The starting design was a 92-residue helical minibinder set against a bacterial tetratricopeptide repeat protein.

Target: MNTLDESLHLEIEKLSEQGDALAEAGNYSDALDAYWAAYDLVPEPKTEWEATTWILVAIGDANFLGADFQAGVENLSNAMHCPNGIGNPFIHLRLGQCQLETGNLERAADELTRAYALEGEELFADDDPKYLEFLKTKITLEKPKKKPWWKF

Starting binder: NARKKYRAQMKLMSALRRFLGLLKKEGVPGLEEFEEAVKKFKENPNEETAKEALEKAKEAYERAKKSDNKELIKRAKRNLDKVAEVYRRYLQ

Backbone model:
Amino acid sequence: MNTLDESLHLEIEKLSEQGDALAEAGNYSDALDAYWAAYDLVPEPKTEWEATTWILVAIGDANFLGADFQAGVENLSNAMHCPNGIGNPFIHLRLGQCQLETGNLERAADELTRAYALEGEELFADDDPKYLEFLKTKITLEKPKKKPWWKF
Amino acid sequence: NARKKYRAQMKLMSALRRFLGLLKKEGVPGLEEFEEAVKKFKENPNEETAKEALEKAKEAYERAKKSDNKELIKRAKRNLDKVAEVYRRYLQ
């Protein structure tokens, strides 16, 4: 069985929701304290639980929003080693953004390309336009048309 | 916003899997449609698959009530209420 004990899950969720409220208020330092407290409650081995994935993503997102981009790279990379981490568009977006901010342009392009391939331009819409503009300098965002003009 | 959408989606998926897991562990019969709806939401998360998963969760709760196991019914109600709560947040 890969589900947490009910009372432990509720406590983890309570701390995570406190972190969410603090992050929405722009208090990223206190949000991170709440998220790390939730992380500490996850049973060992932590990397086998779905809860670890969404806690680390919340941590990495708060790292990004608070401009601690190196921490974001580390925590979002770790989330990809946890259940359902790889192939998640938001994780690839935030990791790519943190990679760009730390100057790792090749990894940034790779991660942002993966995010774009999964969800398209809409995924980038609420963030600084520089991330989508950077991606546009690295790849062609539209695929070639394959249907010949005589169809229909 | 992508952050809010991701958080709500993952919370709904977690609530659904926890409820399904409880009912399976307690031997509640007739969970095939609920399990199918949860898989469809996982594979293609959207308002339609989320709504179907909630509807099947409600039907599964009604099956749990037939057990006459008061503790199971109480736990199932708490789980269904959580699914409904996070479903409403998902729609926002």

All structures and effects described here were computed, and none was measured experimentally.

The binder presented helices 1 and 4 to a largely acidic surface. On helix 1, R3 paired with target D61, R7 and K11 with target D20, and R17 with target E50, while Y6 rested against target F90 and R18 against target H9. On helix 4, R75, R78, K82 and R89 formed salt bridges along target E6, E13 and E17.

## Design 1: R18K and K25R

The complex with the binder bearing R18K and K25R was predicted to be looser than with the starting design. Lysine at binder position 18 still lay against target H9 but lost arginine's hydrogen bond to the backbone of target L4. Binder R25 gained a salt bridge to target E6, while binder R78 and K82 lost theirs to target E6 and E13. The new charge may simply have displaced existing pairings, though neither substitution was tested alone.

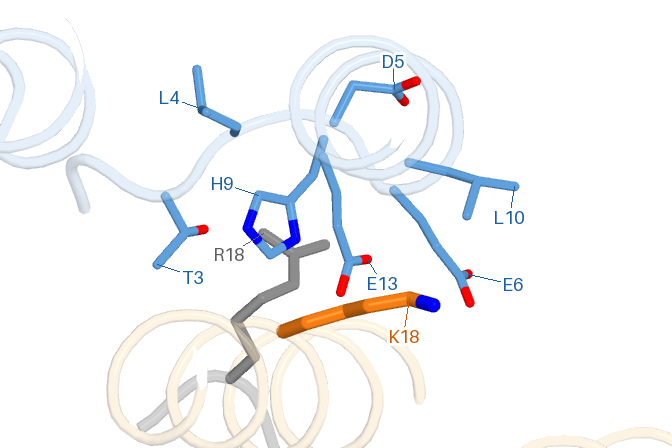
R18K near target L4, E6 and H9, with the old side chain in gray, the new one in orange and target residues in blue. In every panel, a dashed line is a polar contact in that particular model; the text follows the consensus of the predictions, so the two can differ.

## Design 2: R18H

R18H made essentially no difference to predicted binding. Histidine kept both the backbone hydrogen bond to target L4 and the contact with H9, and also reached target T3 and E6. This site apparently did not require arginine, but the starting design stayed in place.

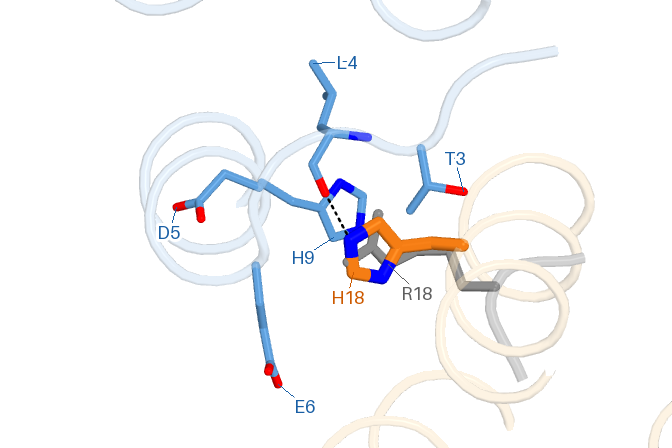
R18H beside target T3, L4, E6 and H9.

## Design 3: R3L

When R3L was modeled, the complex was destabilized. Near the start of helix 1, leucine still touched target D61 and F90, but it could not form the salt bridge to D61 and no longer reached target L65. Arginine probably suited this spot because it combines a long, partly nonpolar side chain with a positive tip.

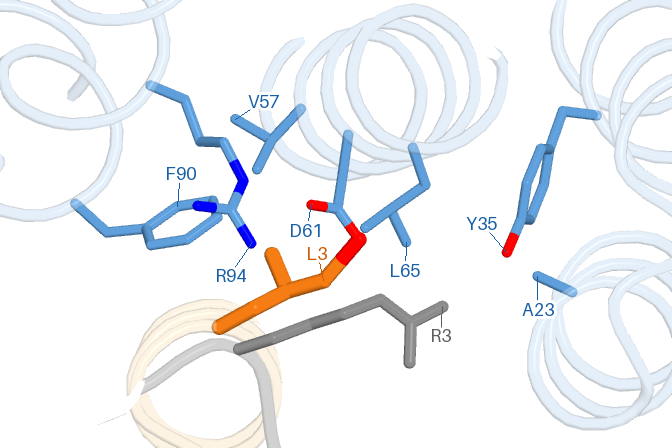
R3L among target D61, L65 and F90.

## Design 4: R3E and Y6Q

For R3E with Y6Q, the prediction was far weaker binding than for the starting design. The binder could not be placed reliably, so its new contacts were unknown. Plausibly, glutamate was repelled by target D61 and glutamine was a poor replacement for an aromatic ring against target F90.

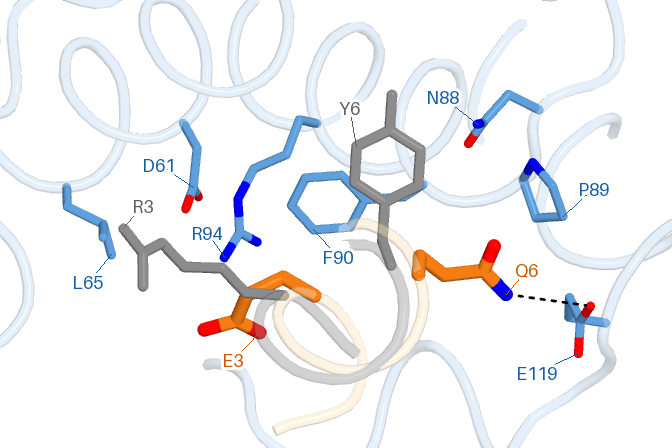
R3E and Y6Q with target D61, L65 and F90.

## Design 5: R3I and R17L

Versus the starting design, the variant with R3I and R17L was computed to be the weaker binder. Like leucine before it, isoleucine met target D61 and F90 without a salt bridge. Farther along helix 1, L17 only grazed target E50, and binder N1 lost its backbone hydrogen bond to target D126. The result was consistent with R3L and said little about position 17 alone.

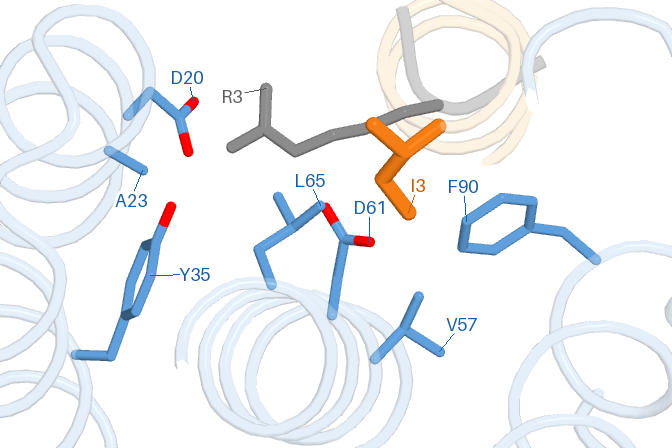
R3I near target D61, L65 and F90.

## Design 6: R17K and R18F

Relative to the starting design, R17K with R18F strengthened the modeled association. Lysine kept the salt bridge to target E50 and also settled against that residue. Phenylalanine gave up the backbone hydrogen bond but spread across target T3, L4, E6 and H9. Elsewhere, binder R7, K11 and R78 gained contacts with target A58, S16 and L10, respectively. Broader packing may explain the gain, which belonged to the pair, and both substitutions were carried forward.

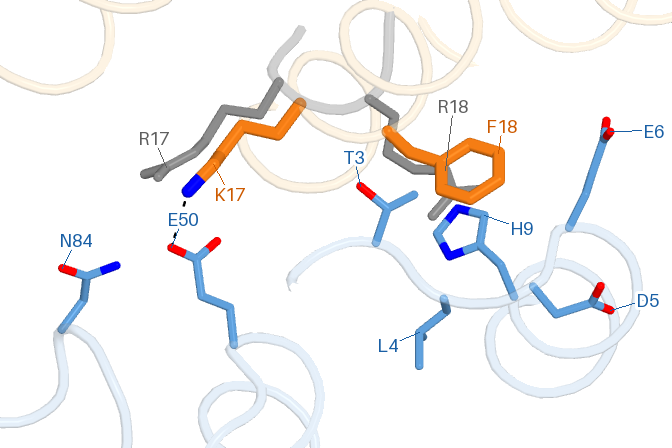
R17K and R18F with target T3, L4, E6, H9 and E50.

## Design 7: F18Q and R75Q

With F18Q and R75Q, the complex was expected to be about as tight as with the best design so far. Binder Q18 restored the backbone hydrogen bond to target L4 and stayed against H9. On helix 4, Q75 replaced the salt bridge to target E6 with a hydrogen bond. These polar contacts may have offset what was lost, and neither substitution was kept.

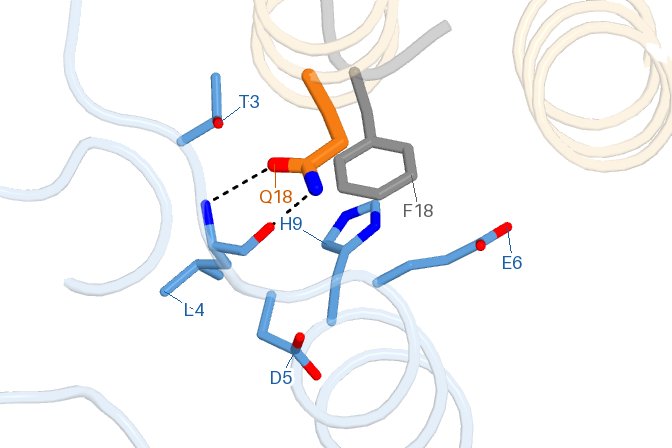
F18Q next to target L4, E6 and H9.

## Design 8: K17S

K17S made predicted binding far stronger. Serine hydrogen-bonded to target E50, and the salt bridge to that glutamate passed to K42 on binder helix 2. Binder M13 also came against target N84 and binder R7 against target F90, although some contacts disappeared, including that between binder R3 and target L65.

One reading is that the short side chain let helix 1 seat differently and left room for K42, so the target's charge remained paired. K17S joined R18F in the best design so far.

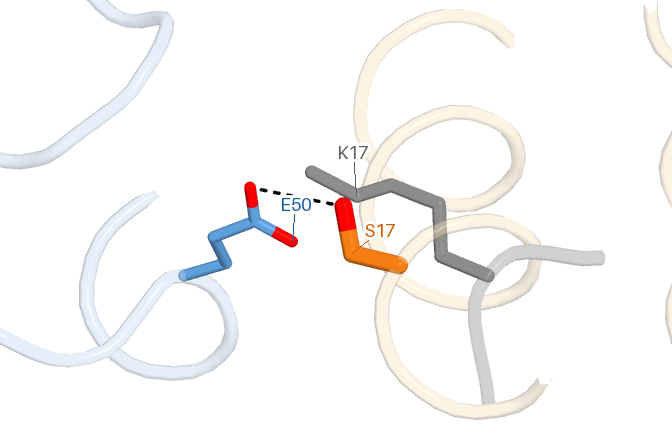
K17S beside target E50.

## Design 9: N1F and Y6K

Modeling N1F and Y6K together greatly destabilized the complex. In the best design so far, binder Y6 nestled among target P89, F90, E119 and L123, with hydrogen bonds to target E119 and, through the backbone, N88. Lysine offered only contact with F90 and a salt bridge to E119. At the binder's tip, F1 gained a backbone hydrogen bond to target D126. Losing the tyrosine ring was the likelier cause, although the pair did not isolate it.

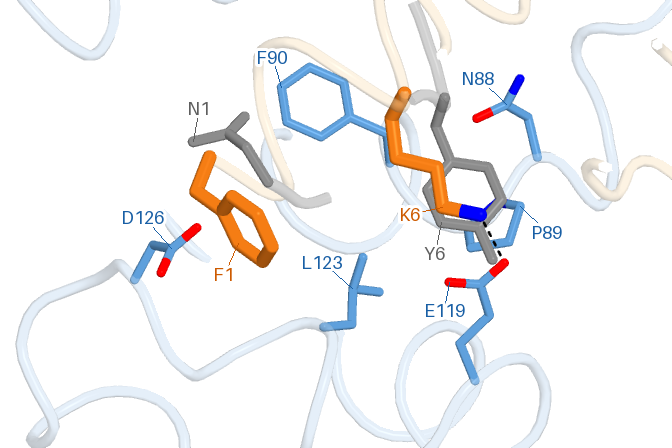
N1F and Y6K with target P89, F90, E119, L123 and D126.

## Design 10: R7K and R89D

For R7K with R89D, predicted binding was about unchanged from the best design so far. Binder K7 retained arginine's contacts with target D61 and F90 but not those with D20 and A58, and D89 on helix 4 lost the link to target E17. Binder R3 switched its salt bridge from target D61 to D126, suggesting that this surface offered alternative partners for a positive charge. Neither substitution was retained.

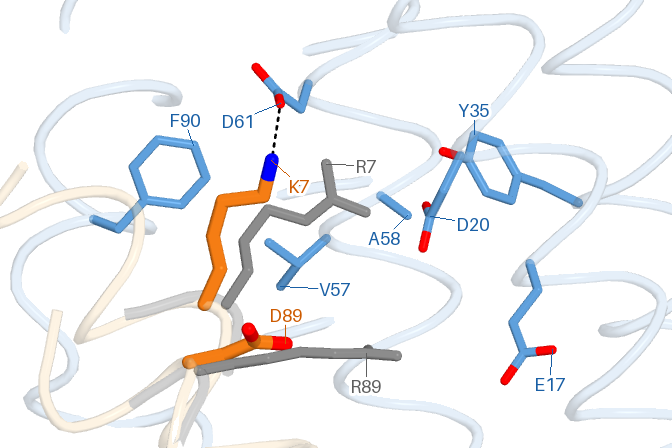
R7K and R89D with target E17, D20, D61 and F90.

## Design 11: R7M

Versus the best design so far, the R7M variant was predicted to bind about equally well. Methionine gave up the salt bridges to target D20 and D61 and lay against target V57 and A58. An unfavorable approach between binder R3 and target R94 also vanished. Charge at position 7 thus seemed dispensable, though arginine stayed.

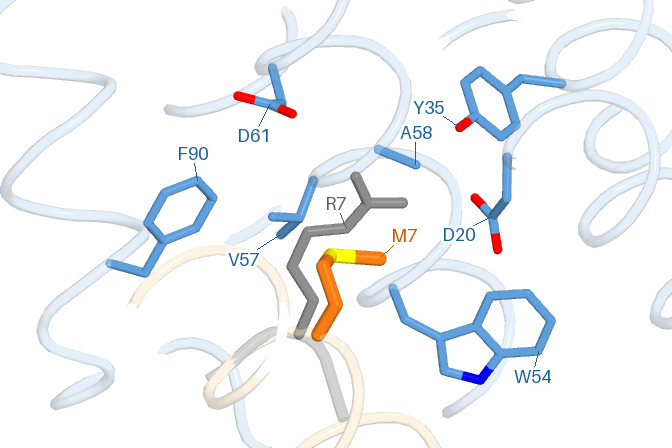
R7M among target D20, V57, A58 and D61.

## Design 12: M10L and V86Y

Relative to the best design so far, M10L with V86Y strengthened the computed association. In the middle of helix 1, methionine had touched target W54 and V57, and leucine extended that footprint to target T53 and N84. Y86 on helix 4 only brushed target E13 and E17. Binder Q9 gained a hydrogen bond to target N88, and binder K82 moved its salt bridge from target E17 to E13.

A better fit of branched leucine on this fairly nonpolar patch is plausible, but tyrosine may have contributed too. Both were carried forward.

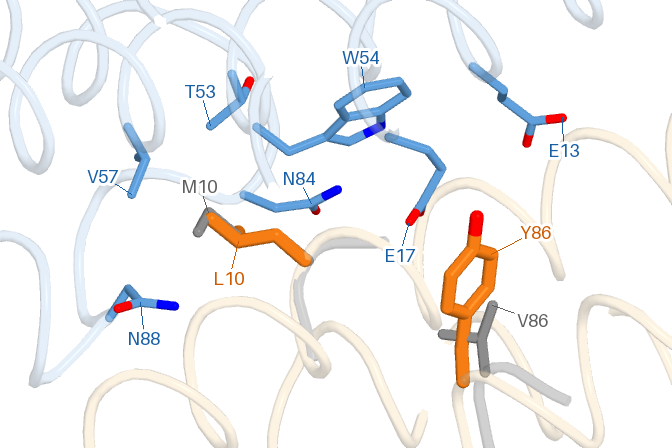
M10L and V86Y with target E13, E17, T53, W54, V57 and N84.

## Design 13: N1H

The complex with the N1H binder was predicted to be no different from the best design so far. Asparagine and histidine alike made only glancing contact with target D126, as might be expected at a chain end. Asparagine remained.

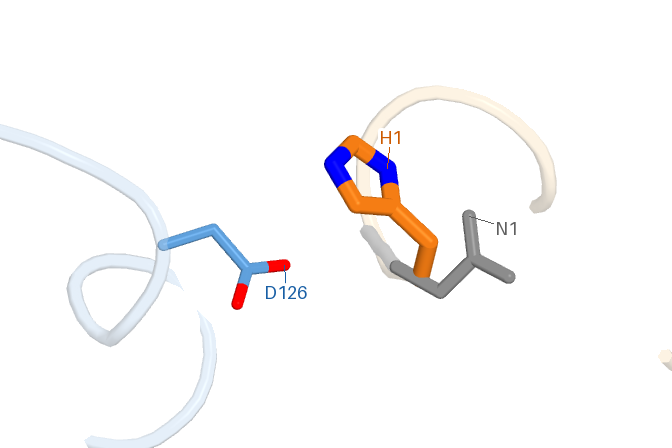
N1H near target D126.

## Design 14: F18W and N79R

F18W with N79R left modeled binding about the same. Tryptophan leaned on target E6 and H9 and hydrogen-bonded to the backbone of target L4, but lost phenylalanine's contact with T3. On helix 4, R79 turned a hydrogen bond to target E6 into a salt bridge, perhaps adding little because other binder arginines already served that glutamate. The pair was not adopted.

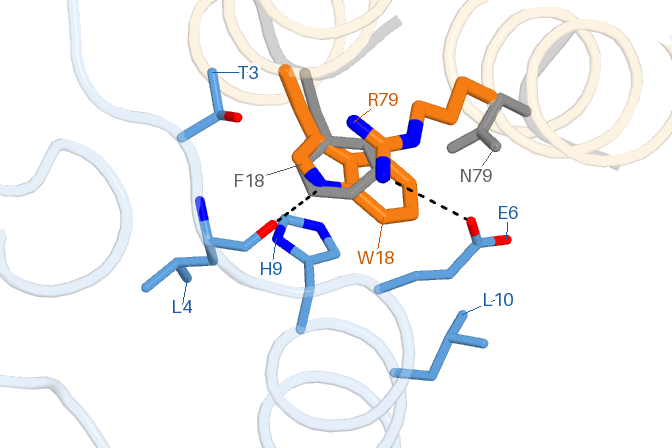
F18W and N79R around target L4, E6 and H9.

## Design 15: K11W and K42A

When K11W and K42A were modeled, the complex was strongly destabilized. Binder K11 had run along target W54 to form a hydrogen bond with target S16 and salt bridges with E17 and D20. Tryptophan kept only the W54 contact. Alanine at position 42 removed the salt bridge to target E50, and binder R78 and N79 lost their bonds to target E6. Stripping positive partners from separate acidic patches probably caused the drop, but each lysine's share was unresolved.

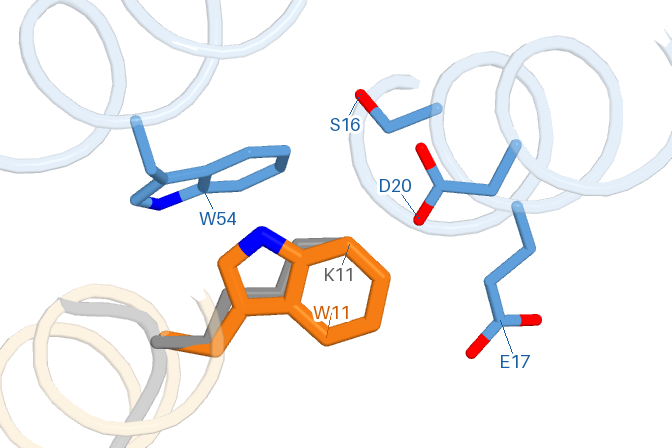
K11W with target S16, E17, D20 and W54.

## Design 16: K82T

For K82T, the prediction was binding comparable to the best design so far. Lysine on helix 4 had formed a salt bridge with target E13, which threonine scarcely reached. Such pairs can be worth little when water competes for both charges. Lysine was retained.

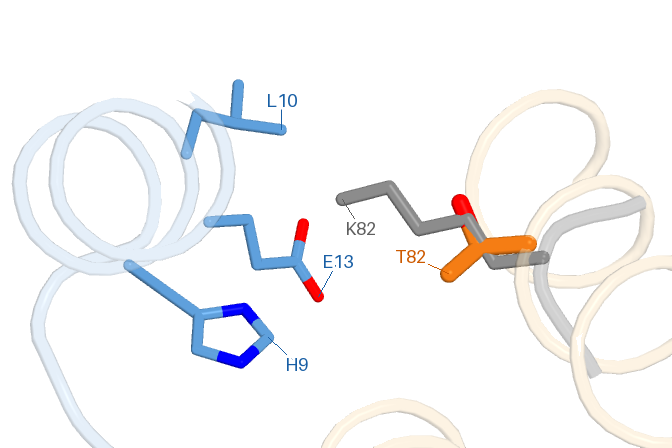
K82T near target H9, L10 and E13.

## Design 17: R7Q

Versus the best design so far, the R7Q variant was expected to be an equally good binder. Glutamine stayed against target V57 and F90 and hydrogen-bonded to target D61, without arginine's salt bridges. As with methionine, a fairly long neutral side chain seemed sufficient, and the substitution was not kept.

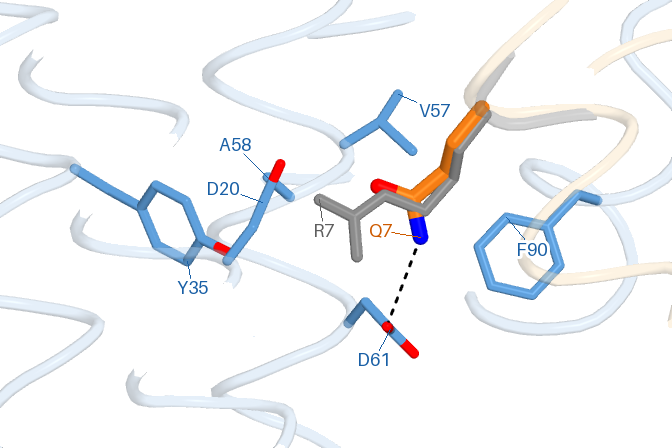
R7Q among target D20, V57, D61 and F90.

## The best design and what this target favors

Design 12 was the best overall. It differed from the start by M10L, R17S, R18F and V86Y, and was predicted to bind far better, with a confidently modeled interface.

Final binder: NARKKYRAQLKLMSALSFFLGLLKKEGVPGLEEFEEAVKKFKENPNEETAKEALEKAKEAYERAKKSDNKELIKRAKRNLDKVAEYYRRYLQ

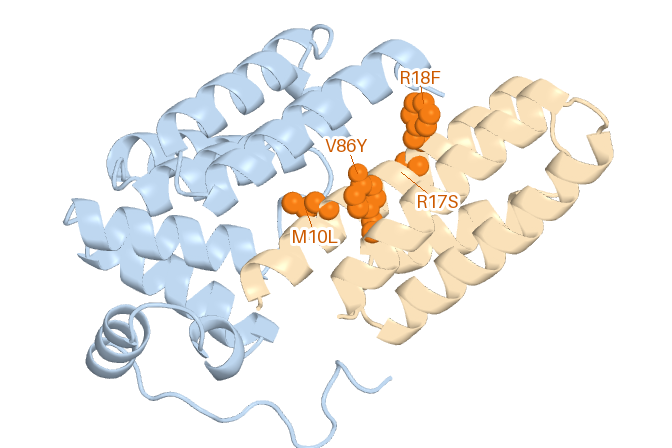
The final complex, with the target in pale blue, the binder in pale orange and side chains that differ from the start as orange spheres.

The predictions favor an interface carried mainly by binder helix 1. They favor arginine at position 3 near target D61 and F90, and a small polar serine at 17 facing target E50. On the less direct evidence of paired substitutions, they also favor tyrosine at 6 against the patch around target F90, leucine at 10 against target W54 and V57 (tested with tyrosine at 86), and lysines at 11 and 42 beside the target's acidic groups.

Phenylalanine suits binder position 18 near target H9, although glutamine and tryptophan held level in paired designs. Position 7 and the helix 4 charges that were varied appear tolerant, so a salt bridge in a model is not necessarily an important one. The predictions argue against aliphatic or acidic residues at 3, trading the ring at 6 for a flexible polar side chain, and removing the lysines at 11 and 42 together.